# Mutations in a nanobody designed against a DUF1905 domain-containing protein

Target, a DUF1905 domain-containing protein from Alphaproteobacteria: MAEGFTFTARILRKEAFLPRYVVVKPEFVLGRTGSFAALVSLNGSAPFARTVHPWGKGSEAFFFNLTEPQCRKAGVDTGSVCEVRVEPLDR

Starting nanobody, numbered sequentially along the chain: QVQLQESGGGLVQAGGSLRLSCAVSGITFDDAVMYWYRQAPGKQRELVAIIYSAGGTDYADSAKGRFTISRDNTKNTVYLQMDNLKPEDTAVYYCNAMNLYNLYWGQGTQVTVSS

Predicted structure:
Amino acid sequence: MAEGFTFTARILRKEAFLPRYVVVKPEFVLGRTGSFAALVSLNGSAPFARTVHPWGKGSEAFFFNLTEPQCRKAGVDTGSVCEVRVEPLDR
Amino acid sequence: QVQLQESGGGLVQAGGSLRLSCAVSGITFDDAVMYWYRQAPGKQRELVAIIYSAGGTDYADSAKGRFTISRDNTKNTVYLQMDNLKPEDTAVYYCNAMNLYNLYWGQGTQVTVSS
Repeated sequence: MAEGFTFTARILRKEAFLPRYVVVKPEFVLGRTGSFAALVSLNGSAPFARTVHPWGKGSEAFFFNLTEPQCRKAGVDTGSVCEVRVEPLDR
Repeated sequence: QVQLQESGGGLVQAGGSLRLSCAVSGITFDDAVMYWYRQAPGKQRELVAIIYSAGGTDYADSAKGRFTISRDNTKNTVYLQMDNLKPEDTAVYYCNAMNLYNLYWGQGTQVTVSS
């Protein structure tokens, strides 16, 4: 059973035309090899669904993208440091 | 040394189709998240589609239902199938590769859709 987890992260963006994203550190995704669906909450805001993706073989970190509306509703933007809650939805 | 080479662009009538390819060398392709974006003259760059290392996809609203991104990890190649093309799809199309550490860019391929 996958438990939910909470961590502090900075909202990242490589280029203005690419999505904002959050890195999920390896310690929170031990034992996972593929993408999984989750509910995400930023700074205690209403949760929303995202797919959490691995970067690929040999990478221990995962990430998920954020949409403009998700960032706006949570009051965050690129460079914001926020509390991230992730609740996996897979069984 | 990392190289991304786009191909498959050209001139096509409205309603037609094109298939773009982007061959990648110099990185571990299986680790990369691949993107297509485009830039029309006088306009800002616009994301078109994403394909994740595990095979999931996302599309911009302008591409949904008409464009399909795919990847062939045995050939280190990402594709963009573009159907029902419209004059507003005219742009230079670029592929990107992104891993945890770096973002890499292709040189672009021109797509021109005539009415």

All structures and changes in binding described here were predicted, not measured.

## Alanine in place of Tyr52

Alanine in place of Tyr52, in the binder's CDR2, brought a predicted loss of binding relative to the starting design, the first incumbent. The tyrosine had rested against target His53 and Phe63 and hydrogen-bonded to Asn65. A methyl group could probably replace neither function, and the complex was not modelled reliably.

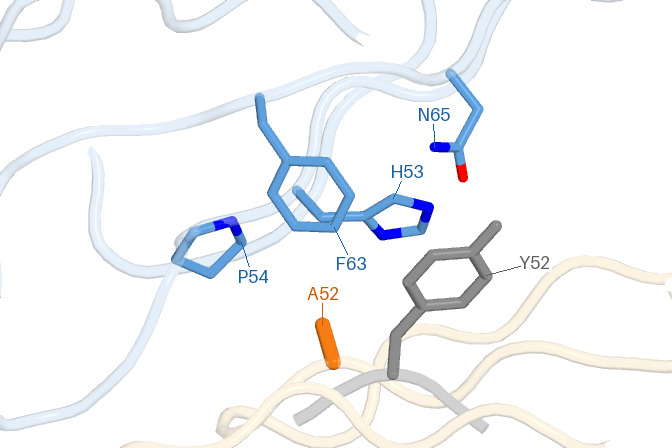
Alanine in place of Tyr52 near target His53, Phe63 and Asn65, with old side chains gray, new ones orange and target residues blue. Only one of the repeated predictions is pictured each time, with dashes for its possible hydrogen bonds; some don't hold up in repeat predictions, and the text doesn't count them.

## Arginine in place of Asn96

Once arginine was introduced in place of Asn96, in CDR3, predicted binding became much weaker. The asparagine had only grazed target Phe17, and the variant's placement was uncertain. A long, charged side chain may have been hard to accommodate beside that hydrophobic ring.

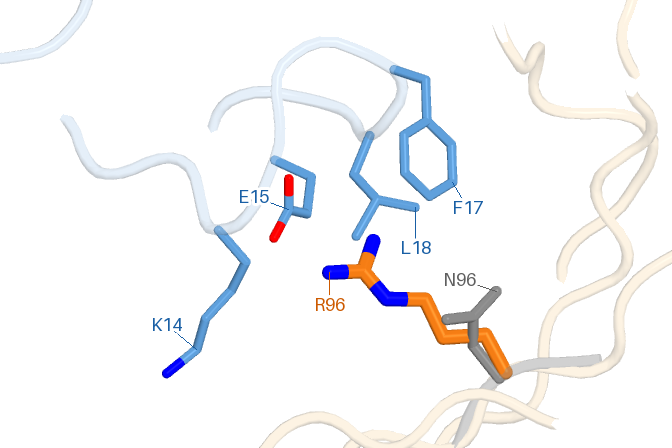
Arginine in place of Asn96, overlaid on the incumbent's pose near target Phe17 and Leu18.

## Phenylalanine in place of Tyr52

The variant with phenylalanine in place of Tyr52 was predicted to bind less well than the incumbent. No dependable pose emerged. Phenylalanine retained the ring but lacked the hydroxyl, suggesting that the hydrogen bond to target Asn65 mattered alongside the aromatic contacts.

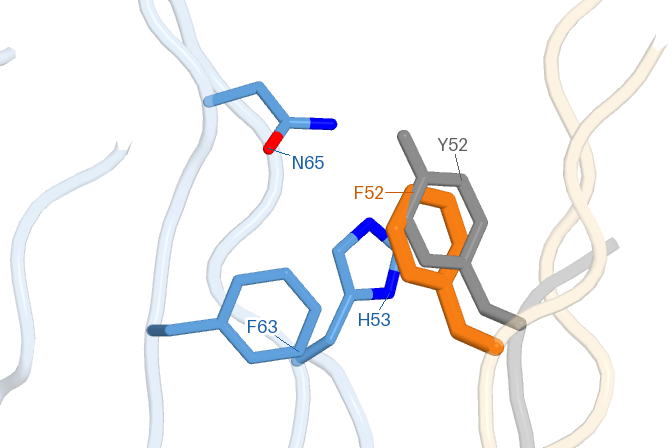
Phenylalanine in place of Tyr52 near target His53, Phe63 and Asn65.

## Threonine in place of Asp31, phenylalanine in place of Ala32

Threonine in place of Asp31 and phenylalanine in place of Ala32, both in CDR1, made little difference to predicted binding. Thr31 still touched target Lys57 but lost the aspartate's hydrogen bond to its backbone and its contact with Gly56. Phe32 found no consistent partner, whereas alanine had brushed target Trp55. New hydrogen bonds to target Gly56 and Lys14 may have offset these losses and the loss of contacts with Pro19. Neither mutation was kept.

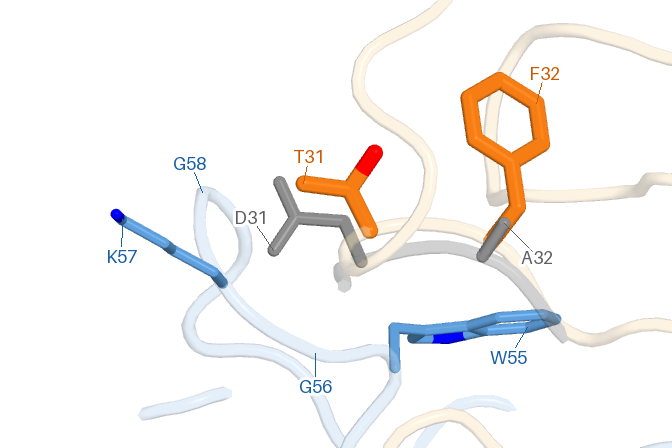
Threonine in place of Asp31 and phenylalanine in place of Ala32 near target Trp55, Gly56 and Lys57.

## Serine in place of Asp31

With serine in place of Asp31, the nanobody became a tighter binder in the prediction, and this variant became the incumbent. Ser31 retained contact with target Gly56 but not Lys57. Elsewhere, the backbone of binder Tyr101 gained a hydrogen bond to target Lys14, while binder Ile50 left Pro19. A small, neutral residue may have suited this target loop, although the contacts did not clearly explain the gain.

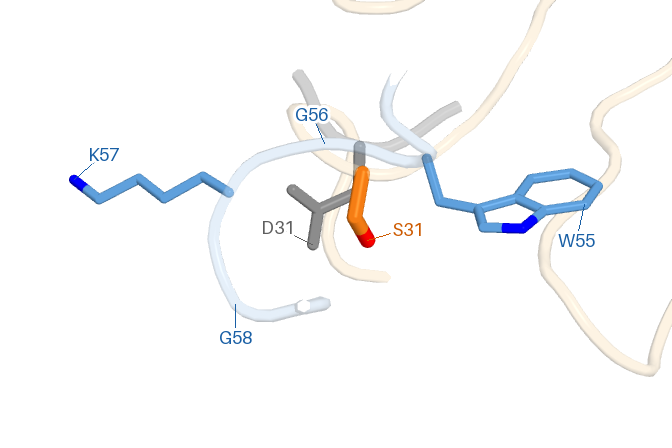
Serine in place of Asp31 near target Gly56 and Lys57.

## Asparagine in place of Leu100

The variant with asparagine in place of Leu100, in CDR3, was judged far worse than the incumbent in predicted binding. Leucine had lain against target Val23 and Trp55, and the variant could not be placed with confidence. In this background, a polar amide was apparently a poor replacement for that hydrophobic contact.

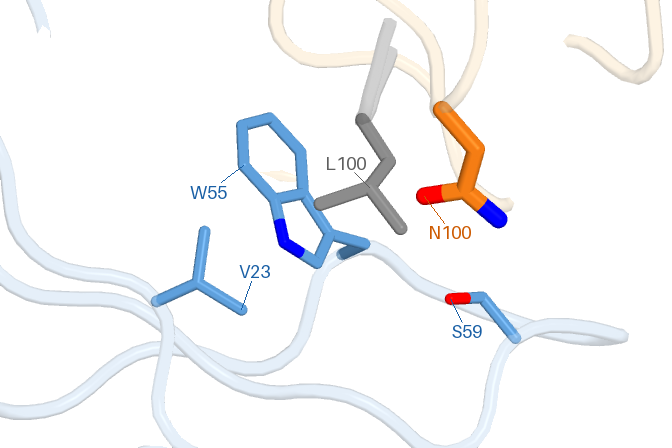
Asparagine in place of Leu100, overlaid on the incumbent's pose near target Val23 and Trp55.

## Leucine in place of Gly56, asparagine in place of Leu100, isoleucine in place of Tyr101

Leucine in place of binder Gly56, asparagine in place of Leu100 and isoleucine in place of Tyr101 together caused a large predicted loss. The CDR2 glycine had made no persistent contact, and Tyr101 had bonded to target Lys14 through its backbone. No reliable complex was obtained, and Asn100 alone could have accounted for the result.

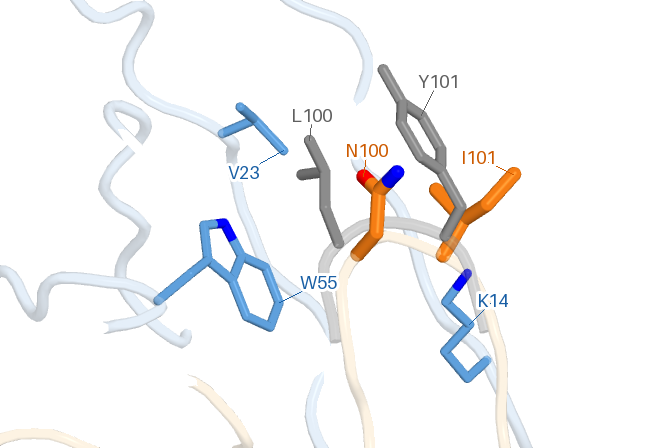
Asparagine in place of Leu100 and isoleucine in place of Tyr101, overlaid on the incumbent's pose near target Lys14, Val23 and Trp55.

## Asparagine in place of Leu100, isoleucine in place of Tyr101

Once asparagine stood in place of Leu100 and isoleucine in place of Tyr101, predicted binding was much weaker. The pose was again uncertain. Leu56 was therefore unnecessary for the previous loss, and Ile101 did not compensate for removing the leucine from target Val23 and Trp55.

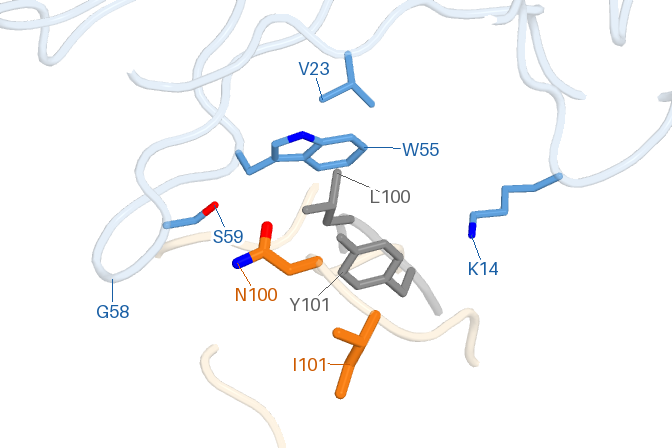
Asparagine in place of Leu100 and isoleucine in place of Tyr101, overlaid on the incumbent's pose near target Lys14, Val23 and Trp55.

## Valine in place of Ala32, asparagine in place of Leu100, isoleucine in place of Tyr101

The variant with valine in place of Ala32, asparagine in place of Leu100 and isoleucine in place of Tyr101 was predicted to bind far better than the incumbent, which it replaced. Asn100 lost target Val23 but touched and hydrogen-bonded to Trp55, while Ile101 preserved the backbone bond to Lys14.

Only Val32 distinguished this variant from the preceding one, so it was decisive in this combination. Like alanine, however, it merely skimmed target Trp55. Its branched side chain may have steadied the binder's loops, an effect the contacts could not establish.

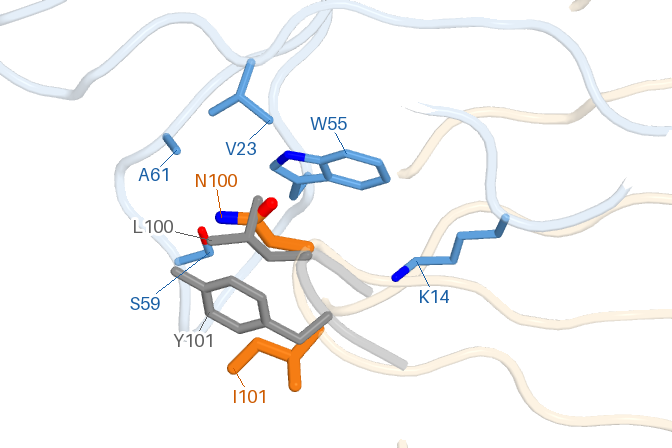
Asparagine in place of Leu100 and isoleucine in place of Tyr101 near target Lys14, Val23 and Trp55.

## Serine in place of Asp30

Serine in place of Asp30, in CDR1, left predicted binding essentially unchanged and was not retained. The aspartate's additional contact with target Lys57 disappeared, but the hydrogen bond between the two backbones persisted. The negative charge thus seemed dispensable, despite the neighboring lysine.

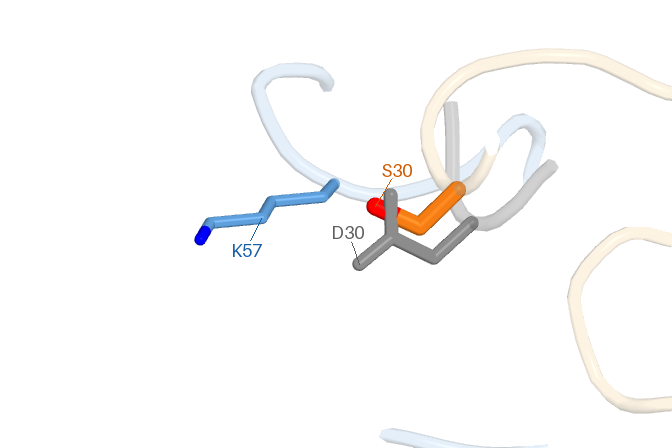
Serine in place of Asp30 near target Lys57.

## Asparagine in place of Asp30, aspartate in place of Tyr52, proline in place of Asp58

With asparagine in place of Asp30, aspartate in place of Tyr52 and proline in place of Asp58, the nanobody became a much weaker predicted binder. Its pose was unresolved. Replacing the ring beside target His53 and Phe63 with a short, charged group was a likely cause. Proline could also have strained CDR2, where Asp58 had lightly touched target Arg50.

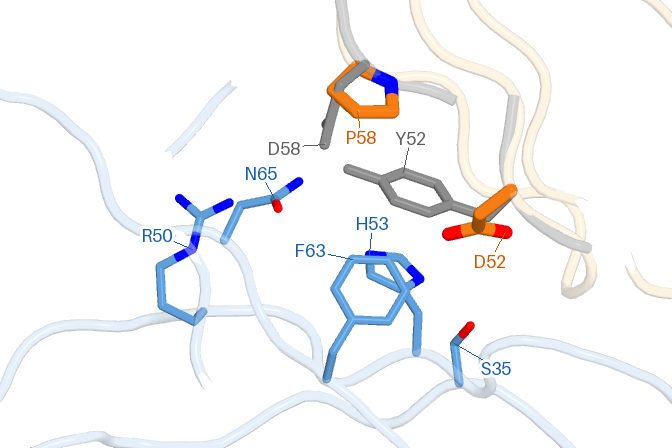
Aspartate in place of Tyr52 and proline in place of Asp58, overlaid on the incumbent's pose near target Arg50, His53, Phe63 and Asn65.

## Serine in place of Asn102

The variant with serine in place of Asn102, in CDR3, fell below the incumbent in predicted binding. Asparagine had lacked a stable target contact, whereas serine grazed target Lys14 and binder Asn100 gained a backbone hydrogen bond to that lysine. These additions did not explain the loss.

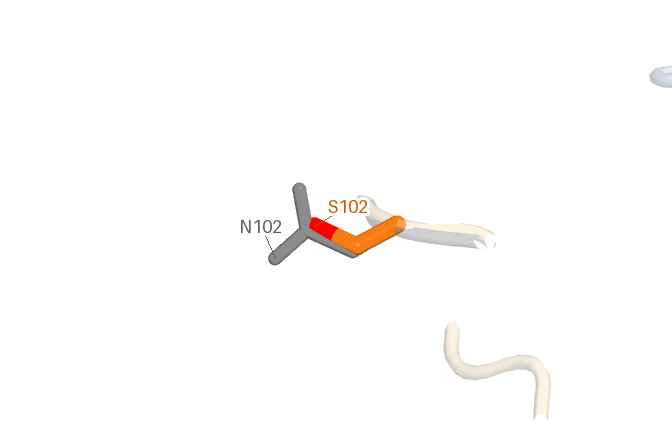
Serine in place of Asn102, with no target residue close enough to be drawn.

## Serine in place of Asp30, aspartate in place of Ser31, phenylalanine in place of Met98

Serine in place of Asp30, aspartate in place of Ser31 and phenylalanine in place of Met98 produced a large predicted loss. No trustworthy pose was found. Ser30 alone had been neutral, whereas Asp31 reversed an earlier gain. In CDR3, a rigid ring may also have fitted poorly where flexible methionine had contacted target Lys14 and Trp55.

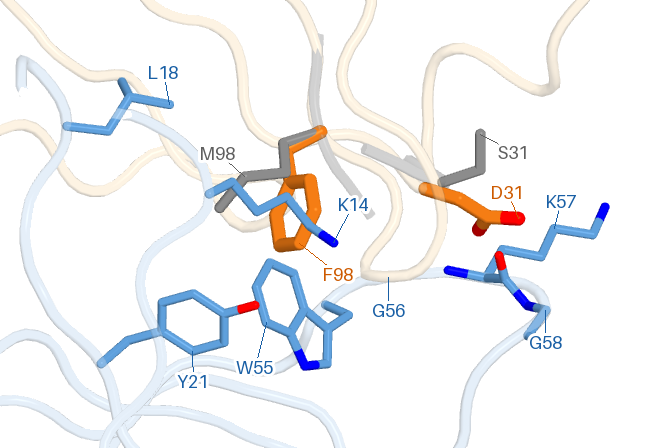
Aspartate in place of Ser31 and phenylalanine in place of Met98, overlaid on the incumbent's pose near target Lys14, Trp55 and Lys57.

## Tryptophan in place of Met98, isoleucine in place of Asn100

Once tryptophan was introduced in place of Met98 and isoleucine in place of Asn100, predicted binding weakened sharply. The complex was not confidently modelled. Isoleucine could not reproduce the amide's hydrogen bond to target Trp55, and tryptophan may have crowded Lys14 and Trp55, but their effects were not separated.

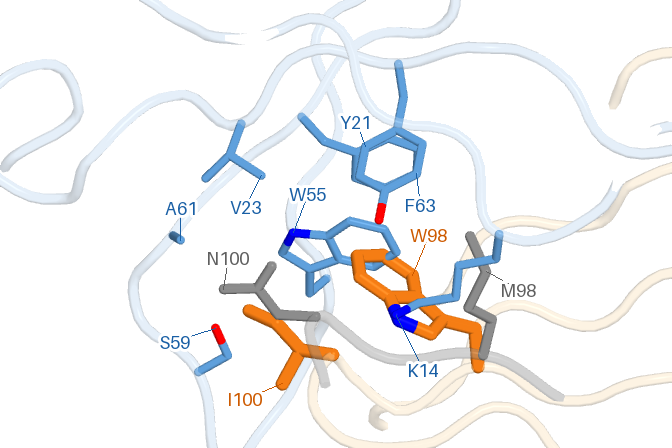
Tryptophan in place of Met98 and isoleucine in place of Asn100, overlaid on the incumbent's pose near target Lys14, Val23 and Trp55.

## Leucine in place of Asp30, isoleucine in place of Asn100

The variant with leucine in place of Asp30 and isoleucine in place of Asn100 surpassed the incumbent in predicted binding and succeeded it. Leu30 kept the backbone bond to target Lys57. Ile100 gave up the hydrogen bond to target Trp55 but made hydrophobic contacts with both Val23 and Trp55. The backbones of binder Asn99 and Ile100 now bonded to target Lys14, replacing that of Ile101, while binder Val33 and Met98 left Trp55.

Renewed coverage of target Val23 plausibly helped, although neither mutation was tested alone. The result also cast suspicion on Trp98 in the preceding variant.

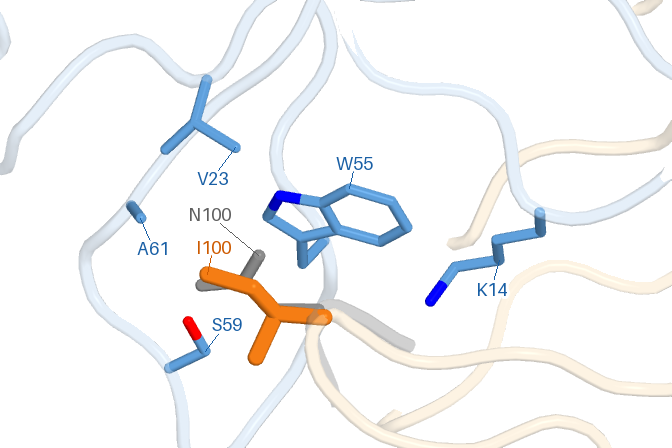
Isoleucine in place of Asn100 near target Lys14, Val23 and Trp55.

## Methionine in place of Tyr52, lysine in place of Ala54

Methionine in place of Tyr52 and lysine in place of Ala54, both in CDR2, led to a large predicted loss. Met52 still touched target His53 and Phe63 but lacked the hydrogen bond to Asn65. Lys54 kept alanine's contact with target Pro54 and added a bond to the Thr33 backbone. The outcome was consistent with a need for tyrosine's ring and hydroxyl, although the lysine may have contributed.

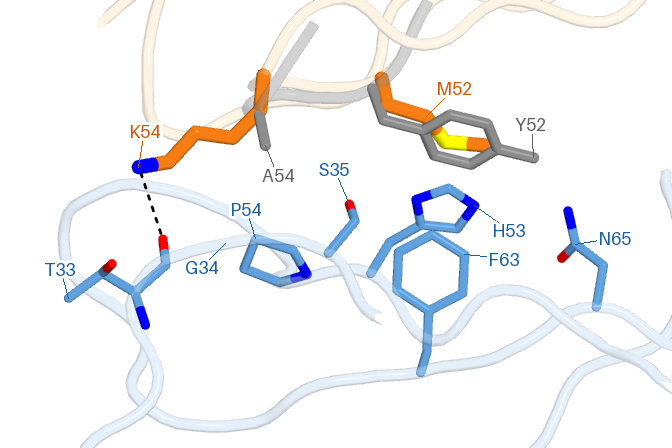
Methionine in place of Tyr52 and lysine in place of Ala54 near target Thr33, His53, Pro54, Phe63 and Asn65.

## Leucine in place of Ser31, leucine in place of Tyr35

With leucine in place of both Ser31 and Tyr35, in CDR1, the binder was predicted to be much weaker. Leu31 touched target Lys57, as serine had. Tyr35 had spanned target Phe17 and Leu18, whereas Leu35 reached only Leu18. The missing aromatic contact offered one explanation, and extra bulk at position 31 another.

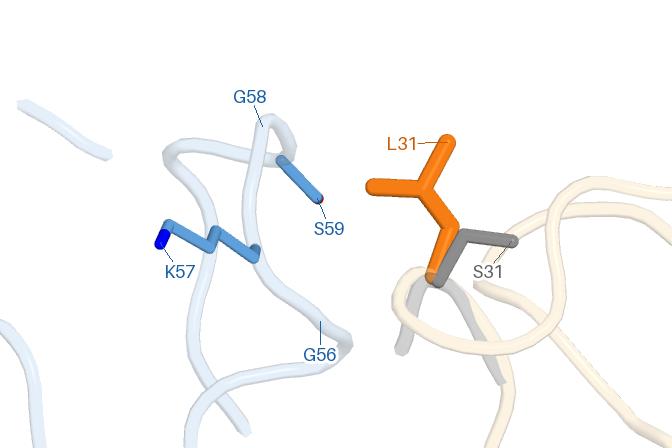
Leucine in place of Ser31 near target Gly56 and Lys57.

## Threonine in place of Val33, tryptophan in place of Tyr35, aspartate in place of Asn102

The variant with threonine in place of Val33, tryptophan in place of Tyr35 and aspartate in place of Asn102 was judged far worse in predicted binding. The more polar Thr33 loosened valine's contact with target Phe63. Trp35 kept target Leu18 but exchanged Phe17 for Pro19, and Asp102, like asparagine, scarcely reached Lys14. Binder Ile100 also lost target Val23. New contacts elsewhere apparently did not compensate for the disturbed hydrophobic packing.

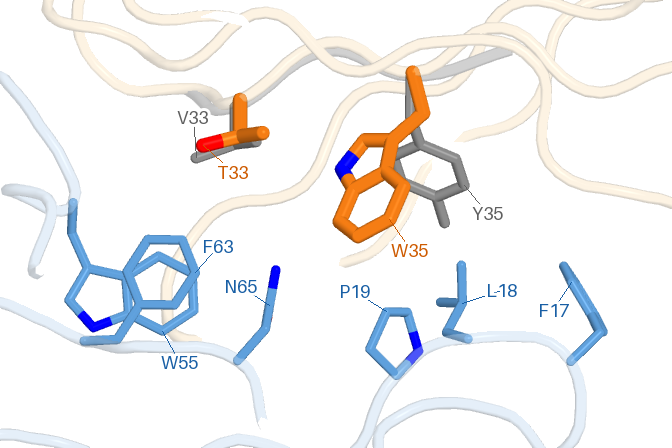
Threonine in place of Val33 and tryptophan in place of Tyr35 near target Phe17, Leu18, Pro19 and Phe63.

## Lysine in place of Tyr35, glycine in place of Ala54

Lysine in place of Tyr35 and glycine in place of Ala54 resulted in a large predicted loss. The variant had no reliable pose. Lysine brought charge to the position facing hydrophobic target Phe17 and Leu18, and glycine removed the methyl group beside Pro54. Either could have been responsible.

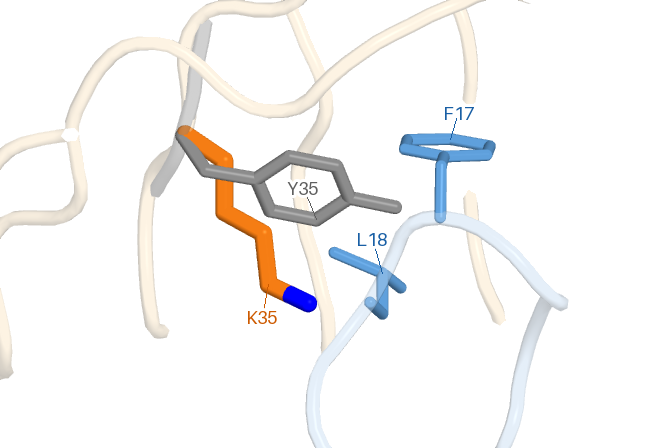
Lysine in place of Tyr35, overlaid on the incumbent's pose near target Phe17 and Leu18.

## Final design and target preferences

The best design carried Leu30, Ser31, Val32, Ile100 and Ile101. Its interface was modelled with confidence, and it was predicted to bind far better than the starting nanobody.

Final sequence: QVQLQESGGGLVQAGGSLRLSCAVSGITFLSVVMYWYRQAPGKQRELVAIIYSAGGTDYADSAKGRFTISRDNTKNTVYLQMDNLKPEDTAVYYCNAMNIINLYWGQGTQVTVSS

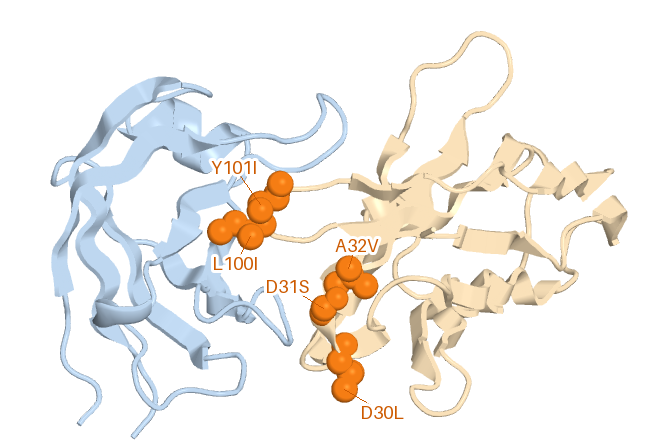
The final complex, with the target pale blue, the binder pale orange and side chains differing from the start shown as orange spheres.

The predictions favored tyrosine at binder position 52, with its ring against target His53 and Phe63 and its hydroxyl available to Asn65. Beside it, binder Ser53 bonded to the backbone of target Pro54 and Trp55. The hydrophobic target loop of Phe17, Leu18 and Pro19 was covered by binder Tyr35 and Ile50 and by framework residues Tyr37, Arg45, Leu47 and Trp105.

Binder position 100 favored a branched aliphatic residue against target Val23 and Trp55, with asparagine succeeding only alongside Val32. Small, neutral serine suited position 31. Target Lys14 and Lys57 were held through hydrogen bonds from the binder's backbone, without needing acidic partners.

The predictions argued against replacing binder Tyr52, placing arginine at 96 or placing serine at 102. Aromatic residues at 98 and replacements for Tyr35 also appeared unfavorable, although these were tested only alongside other mutations.